The target is a proteasome assembly chaperone family protein from a Candidatus Bathyarchaeota archaeon, possibly just one domain of it: MSVKEVFIKKFDKTIYLTLFEIENAVFAFFHEGKVKLGTLALSIPKTIEPNISSVLIGDKFIVTARILAEKLALKFNKIAFASIALDDDEATLLKVSIELLNKI

The starting binder is a 125-residue nanobody: QVQLVESGGGLVQAGGSLRLACIASGRTSSLLLTAWFRQAPGKEREFVAAIILVLDRTYYGESVKGRFTISRDNAKNTVYLQMNRLKPEDTAVYFCAAGKSLSYRYSSPSSYSFWGQGTQVTVSS

Predicted complex (target, then binder):
């Protein structure tokens, strides 16, 4: 098991990505402050076909959560879970989240 | 406020090409999704193509897939629609639309908050 934490400072707040990688899965938490669970999506490591990802918990930013889970799954070639516990406009949080993914 | 201005419409022969541009101005940093719709006289507005601006993830209507390409130039706040192998049935007013939220209903006009005035594309046989 490995744990990584990266962050980006944007104006007056710091946005974190905390990543847990296990043998057959990754779990990514996008958060401000302490790690907490937000909208949760999962994905398998495939690029073709519908239903490669699904939202498990939450109803905010569901498309973004699925996209981030999909990108994580492909990046690690593992089942991936993405949790979004951010409160910002969707454009900003997606841009920051992609930037954070590039740091791992 | 966001304003969208289309350009590049005109008259073209069947089999030809046109490139439409949608230039965004105002508070564009909040935009996530830009799309092209078209409307022929007496018909409902039809989805043509969409792009997620941060990711370059693209979507196409079935009638244009393989012939049209949507792309972006972030430095110019511009989204393009390259239209190749044009057919008379592509004749329509083409509208640019933009949204601040992502939706799997990207083919629905209701997913978009900002609209341009439209540009006429006429494809002669």
């Amino acid at each position: 098991m490995s744990v990584k934490e990266v962050f980006i400072k944007k104006f007056d707040k710091t946005i974190y990505l905390t990543l847990f990688e296990i043998e057959n899965a990754v779990f990514a938490f996008f958060h401000e402050g302490k790690v907490k669970l937000g909208t949760l999506a999962l994905s398998i490591p495939k690029t073709i076909e519908p239903n490669i990802s699904s939202v498990l918990i939450g109803d905010k930013f569901i498309v973004t959560a699925r996209i981030l889970a999909e990108k994580l799954a492909l990046k690690f070639n593992k089942i991936a879970f993405a949790s979004i516990a951010l409160d910002d406009d969707e454009a900003t949080l997606l841009k920051v989240s992609i930037e954070l993914l590039n740091k791992i | 406020q966001v304003q969208l201005v289309e350009s590049g419409g005109g008259l073209v022969q069947a089999g030809g090409s046109l490139r439409l541009a949608c230039i965004a101005s105002g508070r564009t940093s909040s935009l996530l999704l830009t799309a092209w719709f078209r409307q022929a006289p007496g018909k409902e507005r039809e989805f043509v193509a969409a792009i997620i601006l941060v990711l370059d993830r693209t979507y196409y209507g079935e009638s244009v897939k393989g012939r049209f390409t949507i792309s972006r130039d972030n430095a110019k706040n511009t989204v393009y629609l390259q239209m190749n192998r044009l057919k008379p049935e592509d004749t329509a007013v083409y509208f640019c639309a933009a949204g601040k939220s992502l939706s799997y209903r990207y083919s629905s006009p209701s997913s978009y908050s900002f609209w341009g005035q439209g540009t006429q594309v006429t494809v002669s046989s």

The site is largely helical. One stretch of the target contributes I62, V63, T64, R66, I67 and E70, and another contributes E90, A91, L94, K95 and I98, with D89 in the adjoining loop. Numbering runs sequentially along each chain, without an antibody scheme. The structures, and every effect on binding, are computed predictions rather than measurements.

From the nanobody's CDR1, S29 makes a backbone hydrogen bond to the target's K95, and L32 rests on E90 and A91. CDR2 brings V54, L55 and R57, the last in a salt bridge with the target's E70, while CDR3 brings L102 and Y104. Each step mutates the template, the best nanobody so far, and is judged against it.

The first step pairs L32Y with L102F. L32 lies against the target's E90 and A91, while L102 touches V63 and E90 and hydrogen-bonds to E90 through the backbone. By the model, this variant is far less likely to bind, and it has no reliable placement on the target. Two aromatic rings may be too much bulk around E90, though either could be responsible.

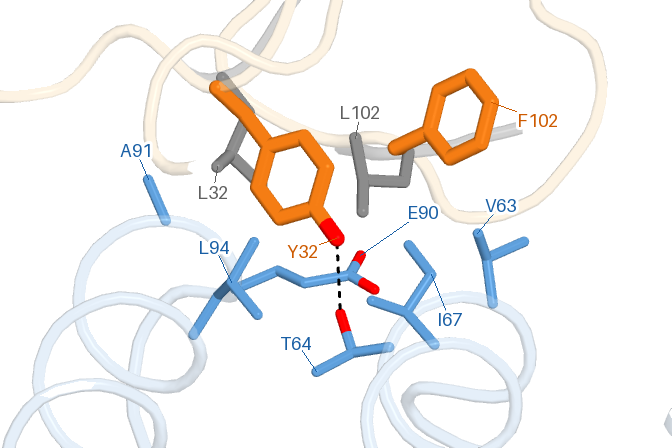
L32Y and L102F near the target's V63, E90 and A91, with old side chains gray, new ones orange and target residues blue. In every panel, a dashed line is a polar contact in that particular model; some don't hold up in repeat predictions, and the text doesn't count them.

Y104P, on its own, replaces a tyrosine that leans on the target's V63 and R66. The result is a large predicted loss, again without a trustworthy complex. Proline has much less reach and restricts the backbone, and this template may depend on the ring to seat CDR3.

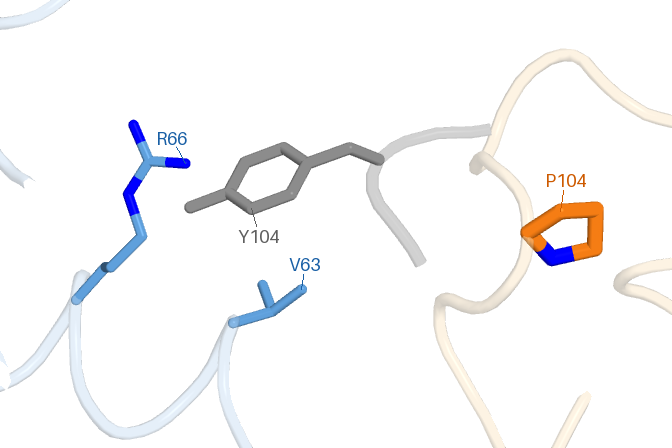
Y104P laid onto the template's pose, beside the target's V63 and R66.

Next come L31Q and L55R. L31 only grazes the target's A91, whereas L55 sits on I67 and L94. Predicted affinity is much lower, and the model cannot settle on a pose. A charged arginine on that hydrophobic patch is the likelier culprit, although the glutamine cannot be cleared.

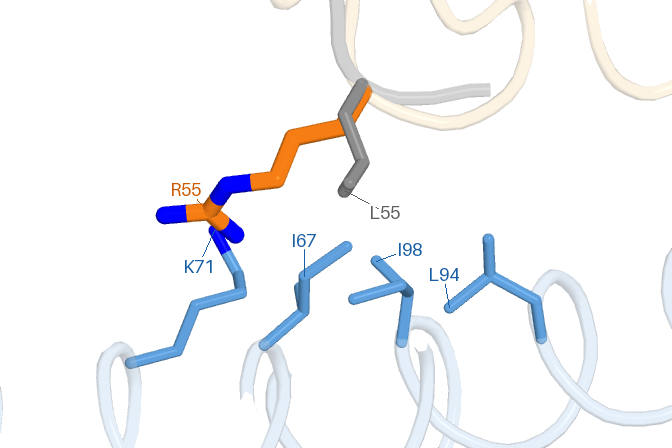
L55R laid onto the template's pose, among the target's I67, K71, L94 and I98.

V54Y and K100T change a valine that contacts the target's L94 and K95, and a lysine that just brushes E90. The pair is superior by the score and becomes the template. Y54 lies against K95, and T100 stays as marginal as the lysine was. An aromatic face suits the long aliphatic stem of a target lysine, which could explain the gain, but this step does not separate the mutations.

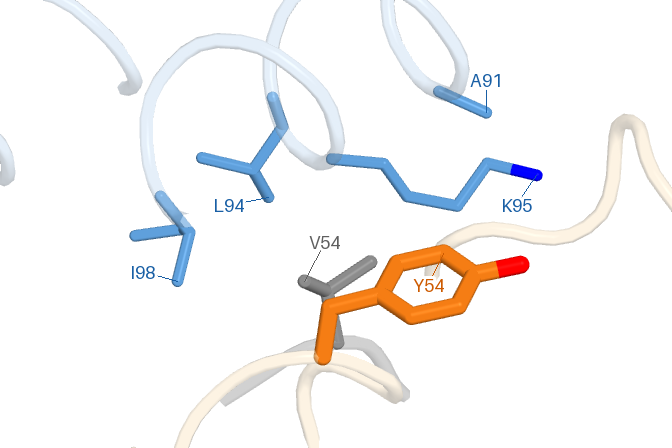
V54Y beside the target's A91, L94, K95 and I98.

Y54D then puts a carboxylate where the ring meets the target's K95. Predicted affinity falls, so the tyrosine stays. D54 still touches K95 but forms no salt bridge. Surface to cover the lysine appears to be worth more here than an opposite charge.

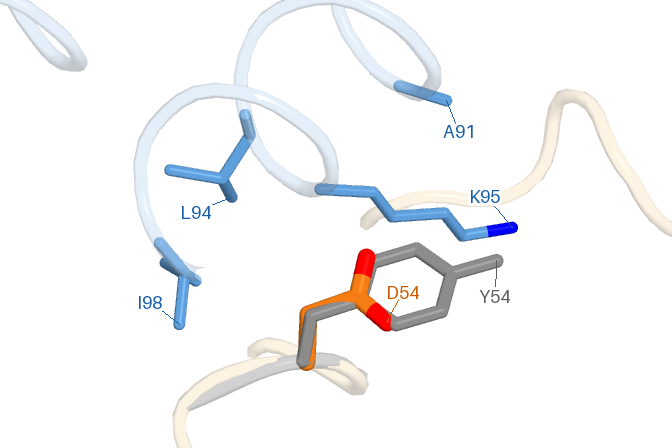
Y54D with the target's K95 and nearby A91, L94 and I98.

In CDR3, S103Q and Y104W are tried together. S103 hardly reaches the target's V63, and Y104, in this template, adds a hydrogen bond with R66 to its packing on V63 and R66. The variant is inferior by the score. Q103 remains peripheral, W104 extends to the target's I62, and the nanobody's R57 gains contact with I67, but the hydrogen bond to R66 is gone. The wider contact may not repay that loss, or the glutamine may carry its own cost.

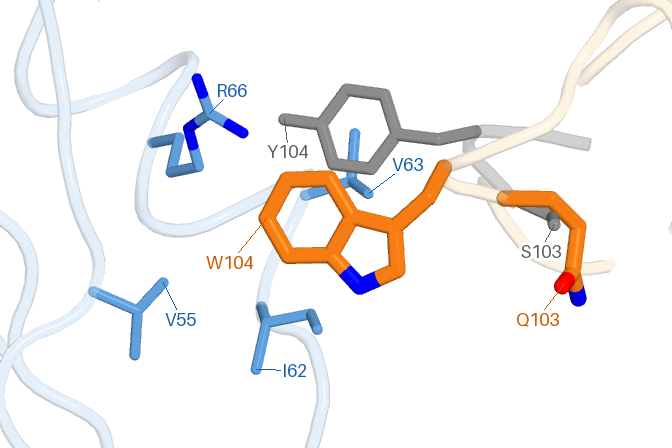
Y104W and S103Q near the target's I62, V63 and R66.

Another step combines L102F with Y104D, changing the leucine on the target's V63 and E90 and the tyrosine on V63 and R66. The predicted loss is large, and no dependable pose emerges. Aspartate could in principle pair with R66, but it offers V63 little nonpolar surface, and the phenylalanine may crowd the same area.

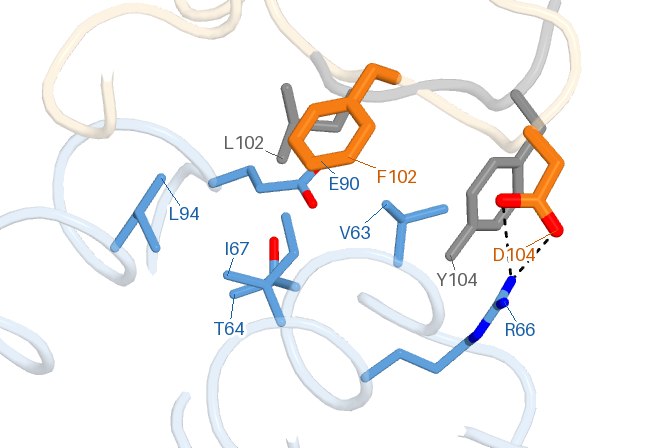
L102F and Y104D around the target's V63, R66 and E90.

L55E is then paired with L102F. L55 now nestles among the target's I67, K71, L94 and I98, and L102 still spans V63 and E90. The model finds binding much less likely and cannot place the nanobody with confidence. Even with K71 nearby, a glutamate would be costly to bury in such hydrophobic company. L102F has been in three variants with large losses, which makes it suspect, but never alone.

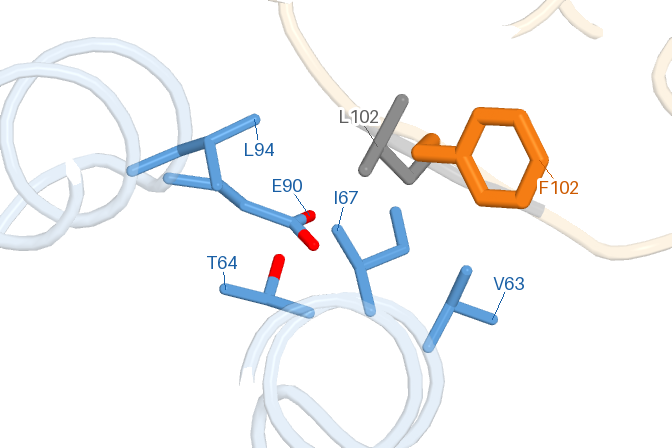
L102F among the target's V63, T64, I67, E90 and L94.

L55W changes only the leucine lodged against the target's I67, K71, L94 and I98. It is far inferior by the score, with no credible bound arrangement. Hydrophobicity is evidently not enough, and the indole is probably too big for the space between the helices.

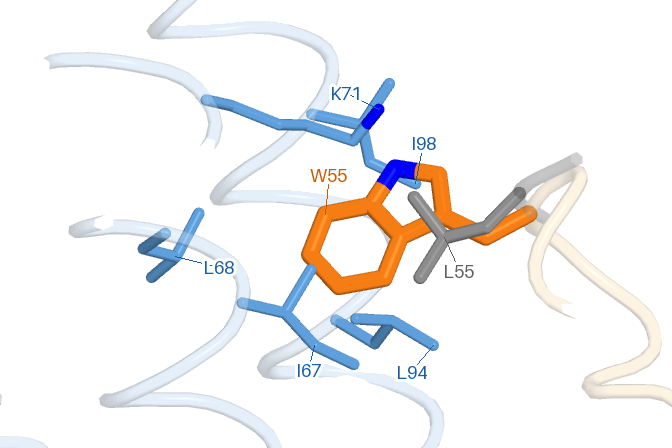
L55W amid the target's I67, L68, K71, L94 and I98.

L55V shortens that same leucine, again facing the target's I67, K71, L94 and I98. Predicted affinity rises, and V55 joins the template. In this structure the valine packs only on I67, so the gain does not come from touching more residues. A compact nonpolar side chain may let CDR2 settle more comfortably, consistent with the losses in the tryptophan and charged variants.

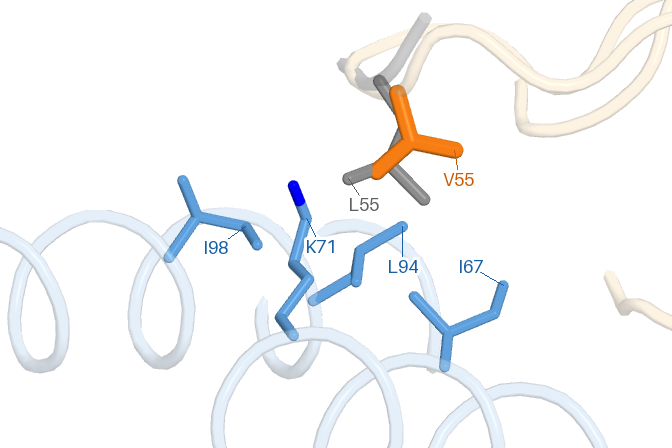
L55V facing the target's I67, K71, L94 and I98.

T100K and S111A restore the original lysine at a position skimming the target's E90, and alter a serine with no lasting target contact. Predicted affinity is essentially unchanged, and the template stands. K100 only skims E90 as well, and A111 stays clear. This suggests that the earlier gain owed more to Y54 than to T100, provided S111A is not masking an effect.

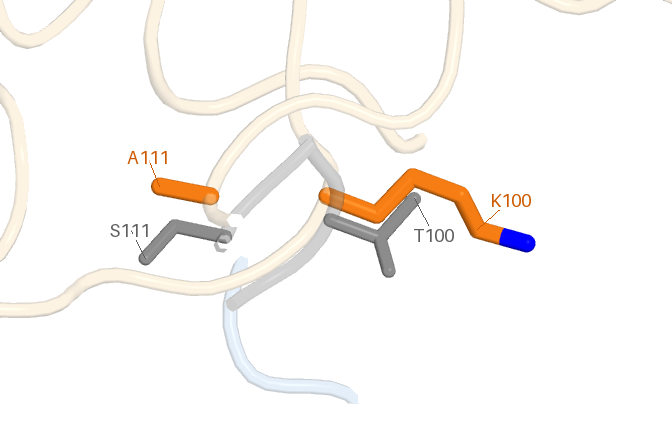
T100K and S111A, with no target residue close enough to be drawn.

L32I is tried with Y104P. L32 by now covers the target's E90, A91 and L94, and Y104 packs on V63 and R66 and hydrogen-bonds to the latter. This is a predicted gain, and both mutations are carried forward. I32 keeps the leucine's partners, while P104 gives up R66 and settles on the target's I62 and V63, a nonpolar surface suited to its ring. Yet the same proline was a large loss in the starting design. Its effect seems to depend on context, perhaps because I32 or the remodelled CDR2 now holds the nanobody well enough without the tyrosine. The contacts do not show which mutation supplies the gain.

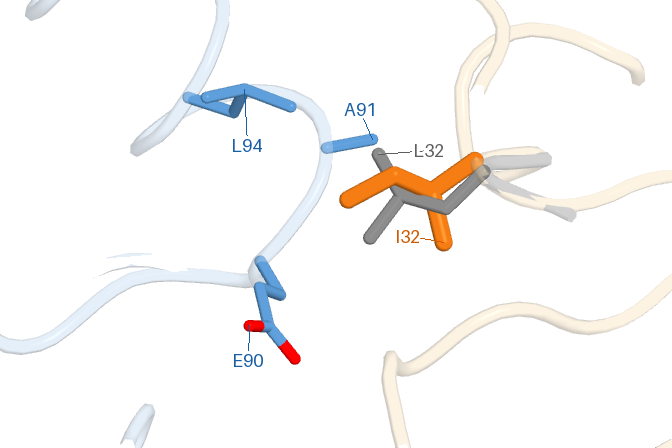
L32I against the target's E90, A91 and L94.

I32K and S101H replace the isoleucine on the target's E90, A91 and L94 and a serine at the fringe of E90. Predicted affinity drops sharply, leaving no convincing pose. The target's acidic D89 and E90 might seem to invite a lysine, but position 32 also covers nonpolar surface, where a charge would plausibly be unwelcome. The larger histidine may contribute too.

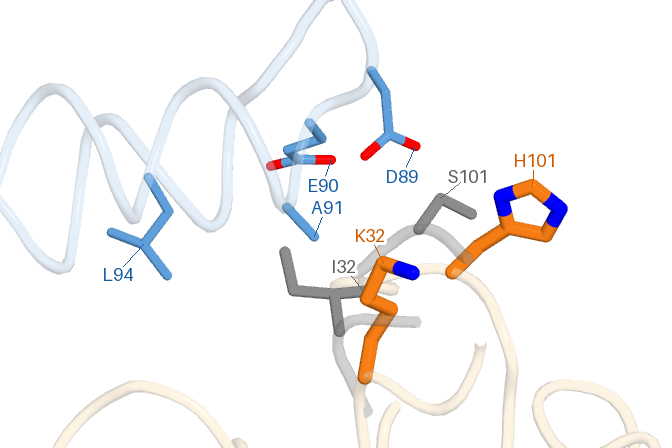
I32K and S101H near the target's D89, E90, A91 and L94.

L31G and R57Y remove a light touch on the target's A91 and the arginine that pairs with E70. By the score, the variant is much inferior. G31 loses steady contact, while Y57 lies on I67 and E70 and hydrogen-bonds to E70. A neutral hydrogen bond is probably a poor substitute for the salt bridge, though glycine could also loosen CDR1.

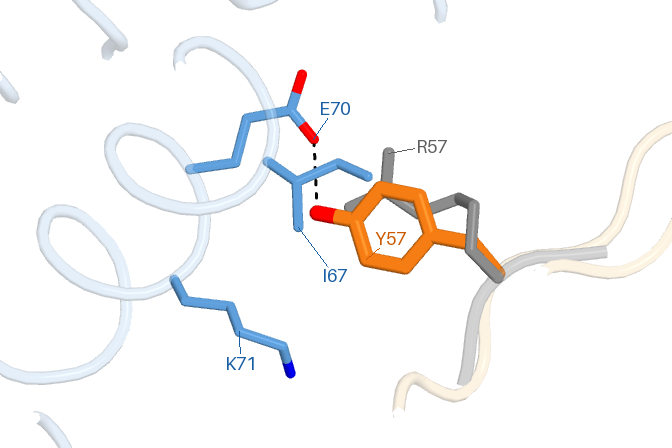
R57Y beside the target's I67, E70 and K71.

The same positions change in L31Q and R57L, again starting from the faint contact with the target's A91 and the ion pair with E70. The predicted loss is again large. Q31 grazes A91 as the leucine did, and L57 rests on I67 with nothing to offer E70. The missing salt bridge is the natural explanation for both results, with the caveat that both variants also lose L31.

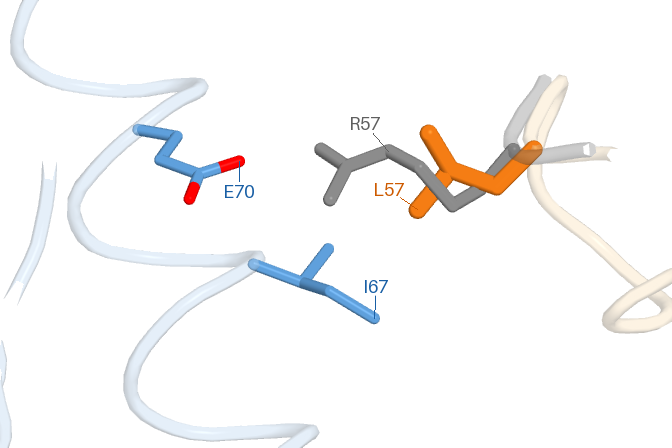
R57L with the target's I67 and E70.

R57K and P104I exchange the arginine bridging to the target's E70 and the proline on I62 and V63. By the model, the variant is less likely to bind, though the drop is milder than in the two without a charge at 57. K57 keeps the salt bridge and adds contact with I67, but I104 only brushes V63 and R66. The slacker CDR3 packing could account for the loss, although lysine may also be a poorer partner than arginine.

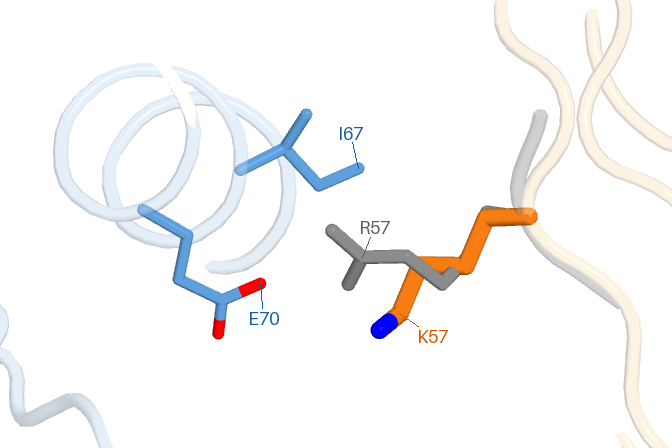
R57K next to the target's I67 and E70.

G99A adds a methyl group at a CDR3 position that has no consistent contact with the target. There is neither a predicted gain nor a loss to speak of, and the template keeps its glycine. A99 also stays off the target, which is presumably why it matters so little.

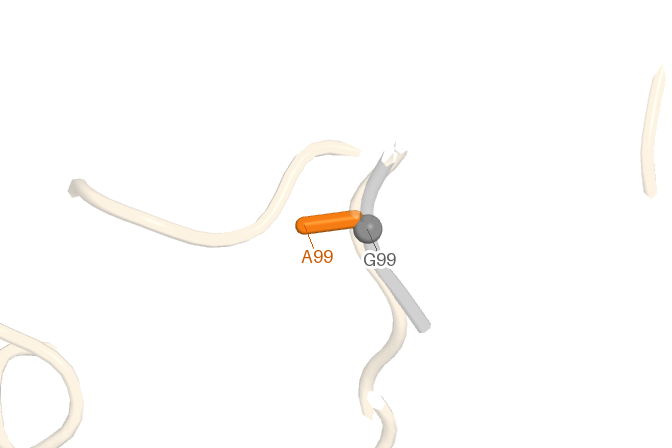
G99A, with no target residue near enough to be drawn.

The best design overall carries L32I, V54Y, L55V, K100T and Y104P. It is far more likely to bind than the starting nanobody, by the model, and its interface is predicted with confidence. Its sequence is: QVQLVESGGGLVQAGGSLRLACIASGRTSSLILTAWFRQAPGKEREFVAAIILYVDRTYYGESVKGRFTISRDNAKNTVYLQMNRLKPEDTAVYFCAAGTSLSPRYSSPSSYSFWGQGTQVTVSS

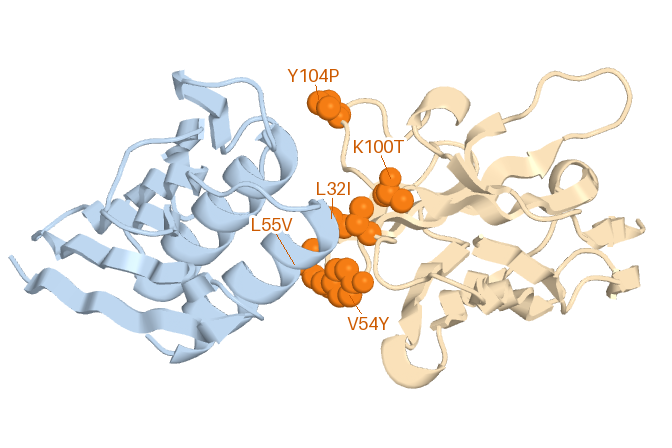
The whole final complex, with the target pale blue, the nanobody pale orange and the side chains that differ from the start as orange spheres.

Against this target, the predictions favor modestly sized nonpolar side chains across the helices, with a ring and a positive charge alongside. The nanobody's position 32 suits a branched aliphatic residue over the target's E90, A91 and L94. Position 55 prefers a small one, valine, which in the final complex rests on the target's L94 and I98. Position 54 does well with tyrosine against the target's A91 and K95, and position 57 is best left as arginine, paired with E70. In CDR3, L102 is worth keeping for its packing on the target's V63 and E90 and its backbone hydrogen bond to E90. Proline at 104 fits the target's I62 and V63, but is favored only alongside the other retained mutations.

The predictions argue against tryptophan at 55 and aspartate at 54. On the less certain evidence of paired mutations, they also discourage aromatics at 32 and 102, charges at 32, 55 and 104, and loss of the charge at 57. A charged residue nearby on the target is not reason enough to put its opposite on a nonpolar patch, and the changes tried at the nanobody's outlying positions 99, 100 and 111 show little sign of mattering.